The target is an ABM domain-containing protein from Sphingomonadales.

Target sequence: MQNLVFVRFFPKEGAFDRVKAILETMVENTRTEPGCLVYDLYEVKDPEGNGGVLGLVEQYRDDAALLAHREYQYYKDYRATIMDYLRAPIEVNLLNPIDVR

Starting nanobody, numbered sequentially rather than by an antibody scheme: QVKLEESGGGLVQAGGSLRLSCAASGRTSEINAVGWFRQTPGKERELVAAIKIYSGSTHYADSVKGRFTISRDNAKSTVYLQMNSLKPEDTAVYYCAALARGSDLNYWGPGTQVTVSS

Modelled complex:
Amino acid sequence: MQNLVFVRFFPKEGAFDRVKAILETMVENTRTEPGCLVYDLYEVKDPEGNGGVLGLVEQYRDDAALLAHREYQYYKDYRATIMDYLRAPIEVNLLNPIDVR
Amino acid sequence: QVKLEESGGGLVQAGGSLRLSCAASGRTSEINAVGWFRQTPGKERELVAAIKIYSGSTHYADSVKGRFTISRDNAKSTVYLQMNSLKPEDTAVYYCAALARGSDLNYWGPGTQVTVSS
């Protein structure tokens, strides 16, 4: 059973590039995890095409893989670092499939 | 916040059975899944079994399939691990862990010792 996770990050004014750089390091690290199927970074745009929000689409083989992801030292390091650059808590959505191919 | 506490561990002879409980408190409506992990000294924690709270879907490690059963009682906010046909290799500290809606943190219980004597 696969876990799909959608995450949004809300950088403070002037912090977009810093948050992006931290997340790019997380992309490199997380893609090495045996239980990680997808870990993709996006800019989230509003209807007028404006950015300023970063998003991750994540997919793991099972619940254990998601639990393991959060226990790596680099996860703890990024979490400690990134919070200083955010204007709001990290938004985490665990998704249950209803109709997926 | 979500808080977890395991119970039901102890000493049992090989071939015996134990039932572990993982009681959740706090914002329990936000729990999406609960897993049981085990750890022996010097080794990493390994998944034993997991259950999705709303669907009831289960997953088992190959090493315990057919012997262990994970179940839930949502009214009591408790997840159980029934462990049958225990082997000395099942000796470990057993931890429950929860994935909660809206959180990027794992919630872990303090663990309960299971010792299977030969």

Nothing here is measured in a lab: every structure and every effect on binding is a computed prediction.

Applied to the starting design, A33P is predicted to disfavor binding strongly. The binder's A33, in CDR1, rests against the target's D63, whereas the proline variant has no reliable pose. Proline restricts the backbone and removes its amide hydrogen, so it may distort the end of this loop.

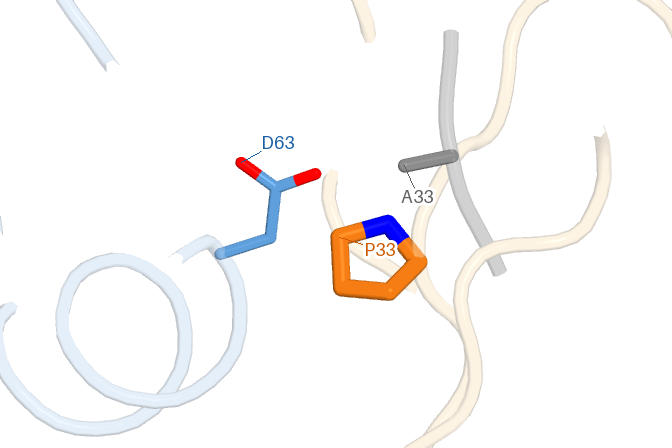
A33P beside the target's D63, with the old side chain in gray, the new one in orange and target residues in blue. Throughout, dashed lines are the polar contacts of just the one model drawn; the text follows the consensus of the predictions, so the two can differ.

If S57Y is made instead, binding is likely to be comparable. The serine, in CDR2, has no consistent contact with the target, while the longer tyrosine reaches the target's M1. A chain terminus is often mobile, which may be why touching it adds nothing. The mutation is not kept.

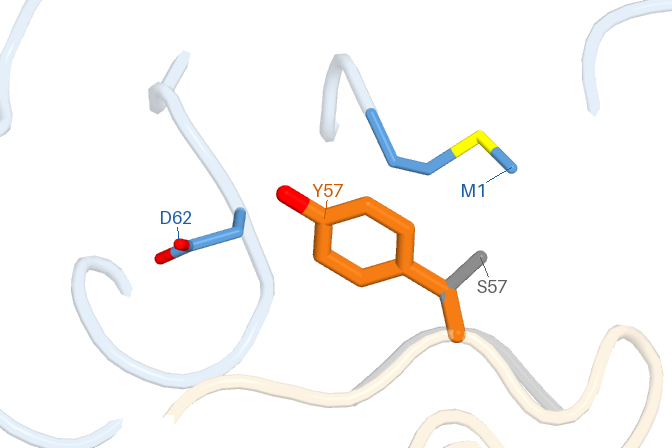
S57Y with the target's M1 and D62, the old binder overlaid on the new pose.

As a result of S57T, predicted affinity is neither gained nor lost. Threonine adds a methyl group but, like serine, makes no lasting contact with the target. The position seems tolerant, and the starting design stands.

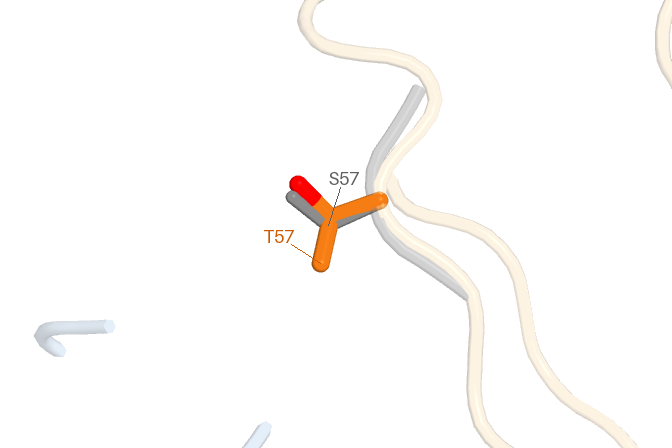
S57T, with the old binder overlaid on the new pose and no target residue near enough to draw.

Relative to the starting design, D104E makes the modelled interaction weaker. In CDR3, the aspartate lies against the target's R79 and forms a salt bridge with it, while its backbone hydrogen-bonds to the target's Y75. The glutamate variant cannot be placed with confidence. Since the charge is unchanged, the extra methylene is the likely difficulty.

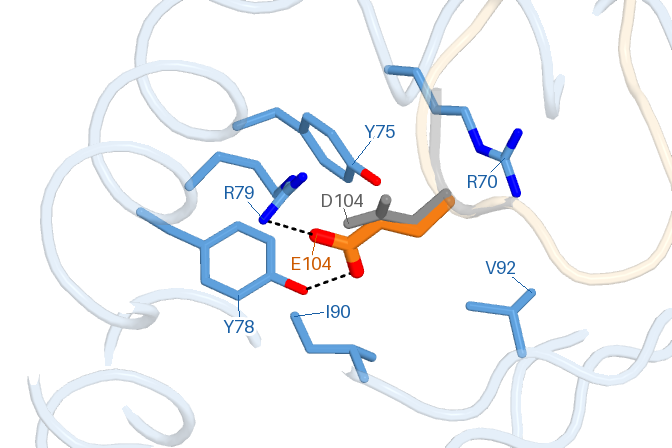
D104E among the target's R70, Y75, Y78, R79, I90 and V92.

Applied to the starting design, A100G is expected to disfavor binding heavily. This CDR3 alanine only grazes the target's L94, yet with glycine no dependable pose emerges. So light a contact does not explain the loss; glycine's flexibility may unsettle the loop.

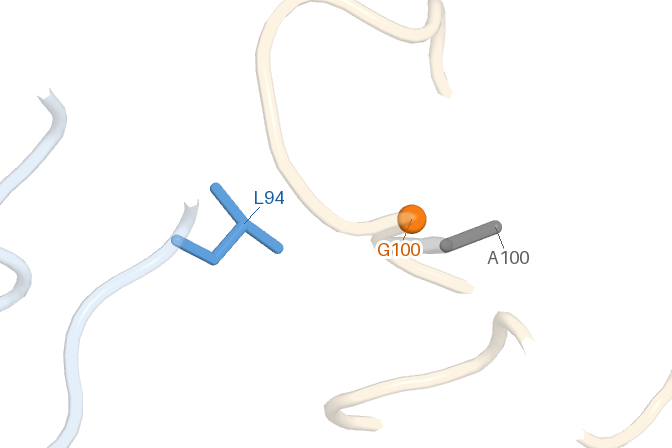
A100G near the target's L94, with the variant overlaid on the earlier design's pose.

If Y54S is made, binding is likely to be better. Neither residue at this CDR2 position holds a contact with the target, but two framework contacts appear: the binder's F37 meets the target's E71, and the binder's L47 meets the target's L67. Removing the ring may let the nanobody settle differently, though the link is indirect. Y54S is carried forward.

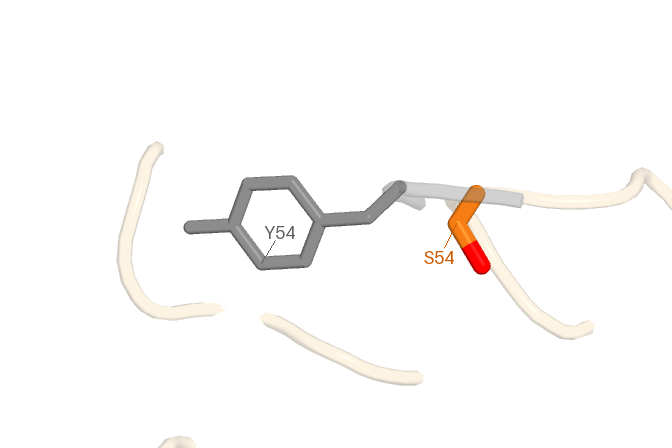
Y54S, with no target residue near enough to draw.

As a result of A33M, much predicted affinity is lost from the best design so far. The alanine's contact with the target's D63 gives way to an uncertain pose. With proline also poorly tolerated, the site appears to need a small residue with an ordinary backbone.

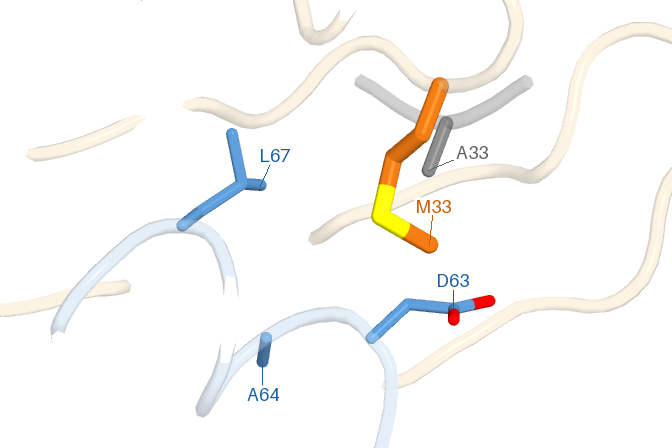
A33M with the target's D63, A64 and L67.

Relative to the best design so far, S55N makes the predicted interaction neither stronger nor weaker. Both small polar residues at this CDR2 position lack a regular partner on the target, so the swap presumably has little to act on. Serine stays.

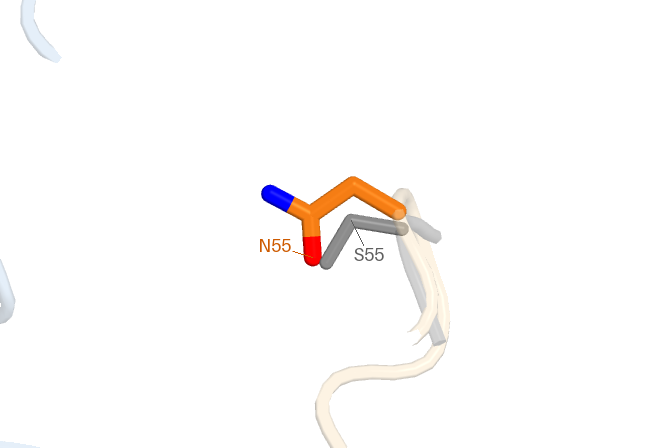
S55N, with no target residue within drawing range.

Applied to the best design so far, S103L disfavors binding in the prediction. This CDR3 residue hydrogen-bonds to the target's R70 through its backbone, and leucine preserves that bond. It adds no packing, however, and the binder's L47 loses touch with the target's L67. The local contacts leave the decline unexplained, though a greasy side chain with nothing to cover may be a poor fit.

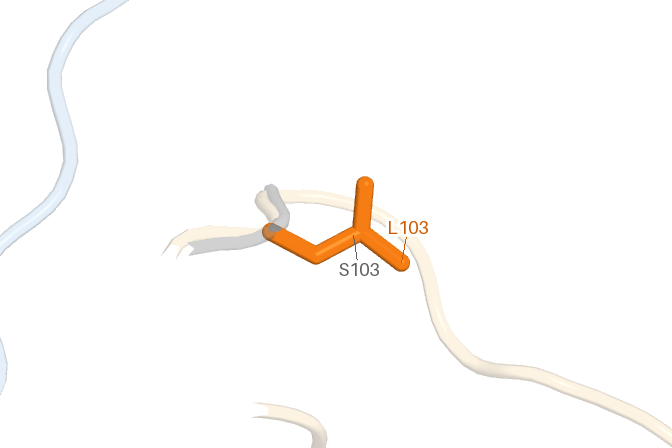
S103L, shown without target residues because none is close enough.

If N32D is made, binding is likely to be comparable. In CDR1, asparagine and the similarly shaped aspartate both lie against the target's L94, suggesting that shape matters more here than charge. Elsewhere, the binder's K52 gains contact with the target's M1, and the binder's L47 parts from the target's L67. The mutation is set aside.

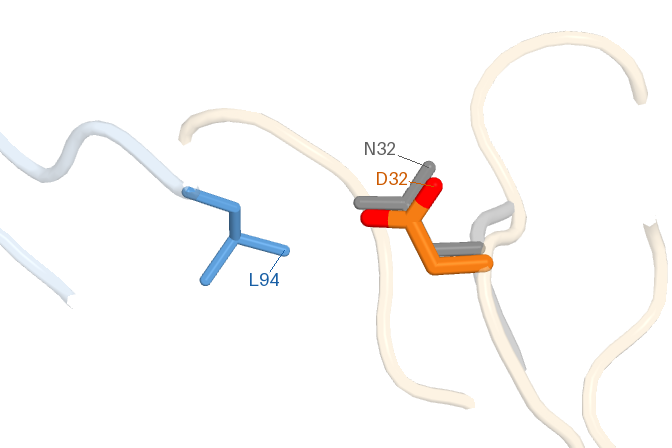
N32D beside the target's L94.

As a result of N106F, computed affinity falls sharply. This CDR3 asparagine hydrogen-bonds to the target's E71 and to the backbone of its L67, while nestling against its L67 and R70. The phenylalanine variant has no trustworthy pose. Its ring can make neither hydrogen bond and is probably too large for the space.

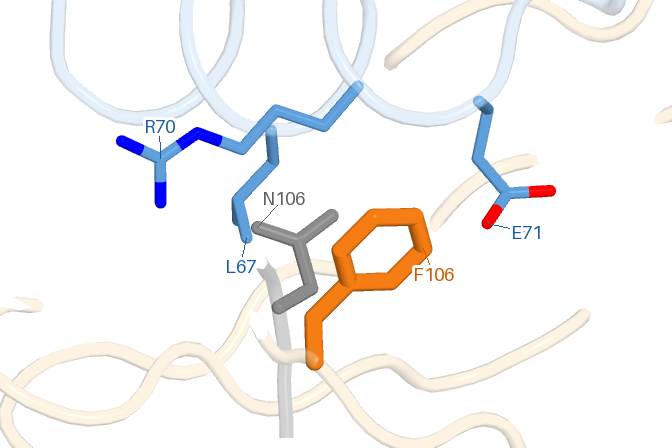
N106F with the target's L67, R70 and E71.

Relative to the best design so far, G102Y leaves the modelled interaction about as strong. The CDR3 glycine brushes the target's V92, and tyrosine merely brushes both V92 and its neighbor N93. There seems to be room for a ring but no pocket to reward it, so glycine remains.

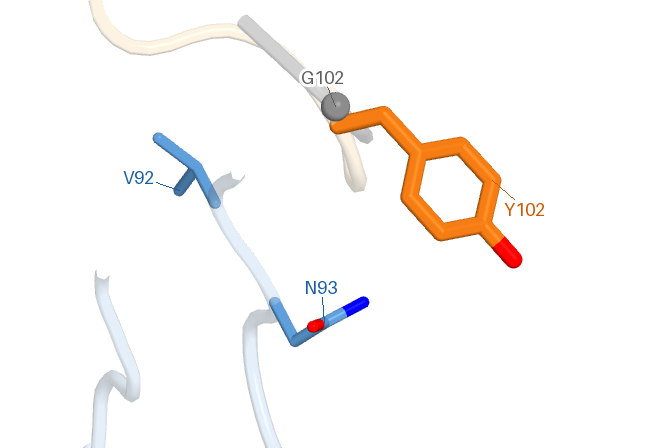
G102Y near the target's V92 and N93.

Applied to the best design so far, L99D is predicted to disfavor binding severely. This CDR3 leucine sits against the target's D63, L66, L67 and R70, and with aspartate the complex has no convincing pose. The mutation probably puts a charge against two target leucines and close to a like charge on D63.

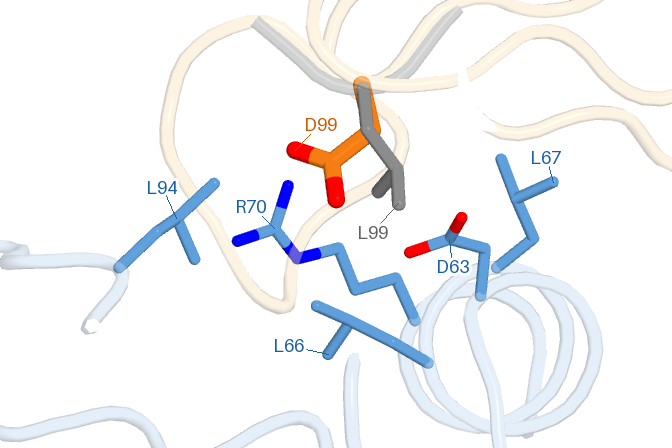
L99D with the target's D63, L66, L67, R70 and L94, the variant overlaid on the earlier design's pose.

If D104E is made again, now alongside Y54S, binding is likely to be much poorer. This time there is a pose. Glutamate keeps the aspartate's links to the target's Y75 and R79, including the salt bridge. It adds hydrogen bonds to the target's R70, Y75 and Y78 and packs against its I90 and V92. Meanwhile, the binder's N32 and L47 lose the target's L94 and L67, respectively. The longer side chain may fit locally only by shifting the rest of the nanobody, so more contacts at one residue need not mean a better interface.

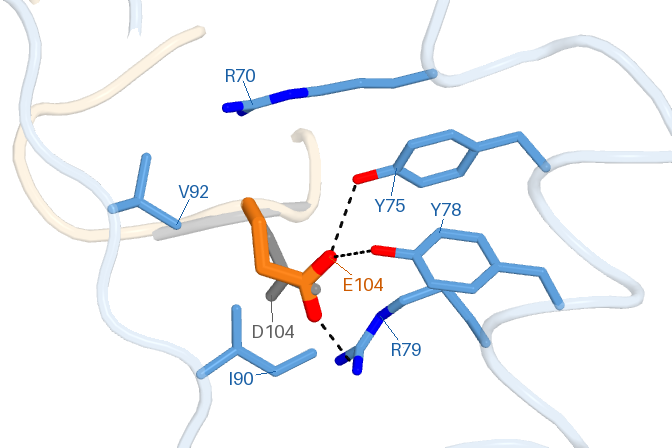
D104E with the target's R70, Y75, Y78, R79, I90 and V92.

As a result of N32Y, predicted affinity is gained. Tyrosine meets the target's L94 just as asparagine does, while the binder's L47 loses contact with the target's L67. No new partner accounts for the gain, but an aromatic ring plausibly covers a leucine better than the small asparagine or aspartate can. N32Y joins Y54S.

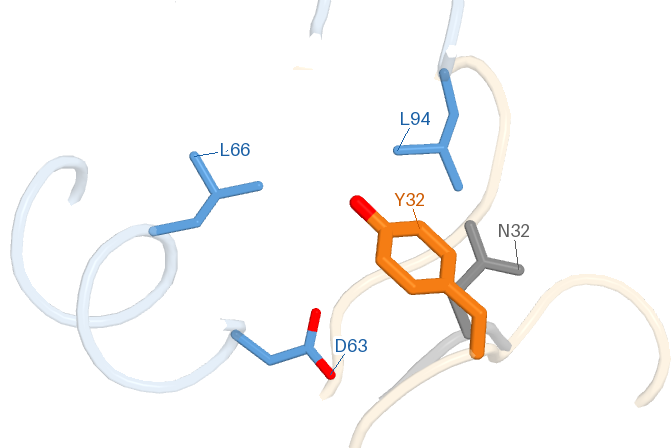
N32Y with the target's D63, L66 and L94.

Relative to the best design so far, K52R makes the modelled interaction stronger. The CDR2 lysine forms a salt bridge with the target's D63; arginine retains it and also packs against that residue. In addition, the binder's Y32 now hydrogen-bonds to the target's N3, and the binder's R101 reaches the target's L94. Arginine's broad, flat charged group may seat this side of the interface more firmly. K52R is kept too.

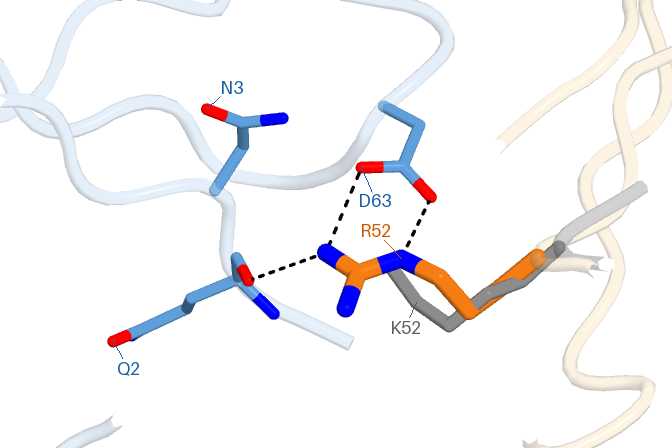
K52R with the target's Q2, N3 and D63.

Applied to the best design so far, D104P is expected to disfavor binding. The backbone hydrogen bonds to the target's R70 and Y75 survive, as does packing on its R79, and contact moves from its I90 to its V92. The salt bridge disappears, and the binder's R101 and L105 lose the target's L94 and R79, respectively. Taken with the glutamate steps, this suggests that the site needs both aspartate's charge and its short reach.

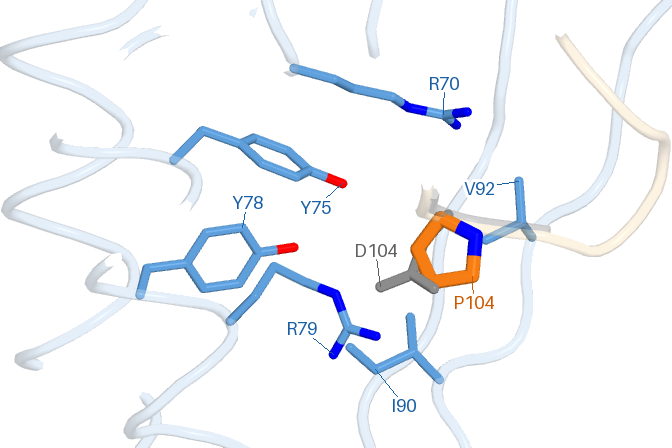
D104P among the target's R70, Y75, Y78, R79, I90 and V92.

If L105E is made, binding is likely to be poorer. Like the CDR3 leucine it replaces, glutamate lies against the target's R79, and it adds a salt bridge there. The binder's L99 also picks up the target's R70. However, the binder's Y32 and D104 lose hydrogen bonds to the target's N3 and R70, respectively, and its R101 leaves the target's L94. A second acid may compete with the binder's D104 for the same arginine and pull the loop out of place.

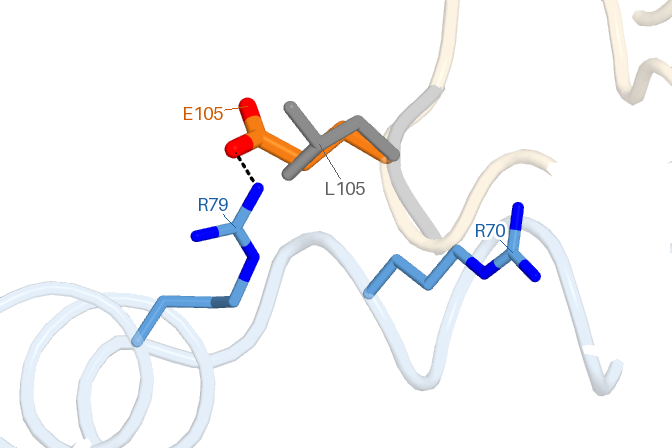
L105E with the target's R70 and R79.

The best design overall carries Y54S, N32Y and K52R. It is predicted to bind far better than the starting nanobody, with a confidently modelled interface.

Final sequence: QVKLEESGGGLVQAGGSLRLSCAASGRTSEIYAVGWFRQTPGKERELVAAIRISSGSTHYADSVKGRFTISRDNAKSTVYLQMNSLKPEDTAVYYCAALARGSDLNYWGPGTQVTVSS

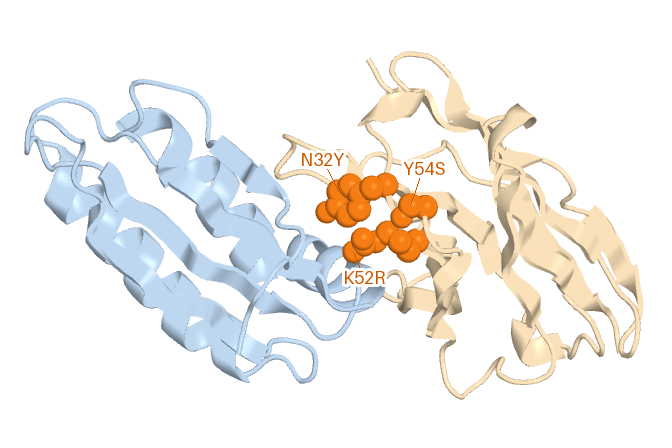
The whole final complex, with the target in pale blue, the binder in pale orange and the side chains that differ from the start as orange spheres.

The predictions favor a binder whose CDR3 fits closely against the target's helices. That means hydrophobic leucine at binder position 99 for the target's L66 and L67, and asparagine at 106 to hydrogen-bond with the target's E71 and L67 backbone. The target's R79 is best served by a short acid at binder position 104 with leucine beside it at 105, while the loop's backbone bonds to the target's R70 and Y75. The binder's framework residues F37, L47 and W108 flank these contacts, though none is varied here.

Outside CDR3, the predictions favor arginine at binder position 52 for the target's D63, tyrosine at 32 for the target's L94 and N3, and serine over tyrosine at 54. Binder positions 55, 57 and 102 tolerate the mutations tried without benefit. The changes to avoid in the binder are proline or bulk at 33, charge at 99, glycine at 100, leucine at 103, glutamate or proline at 104, a second acid at 105 and a large hydrophobic ring at 106.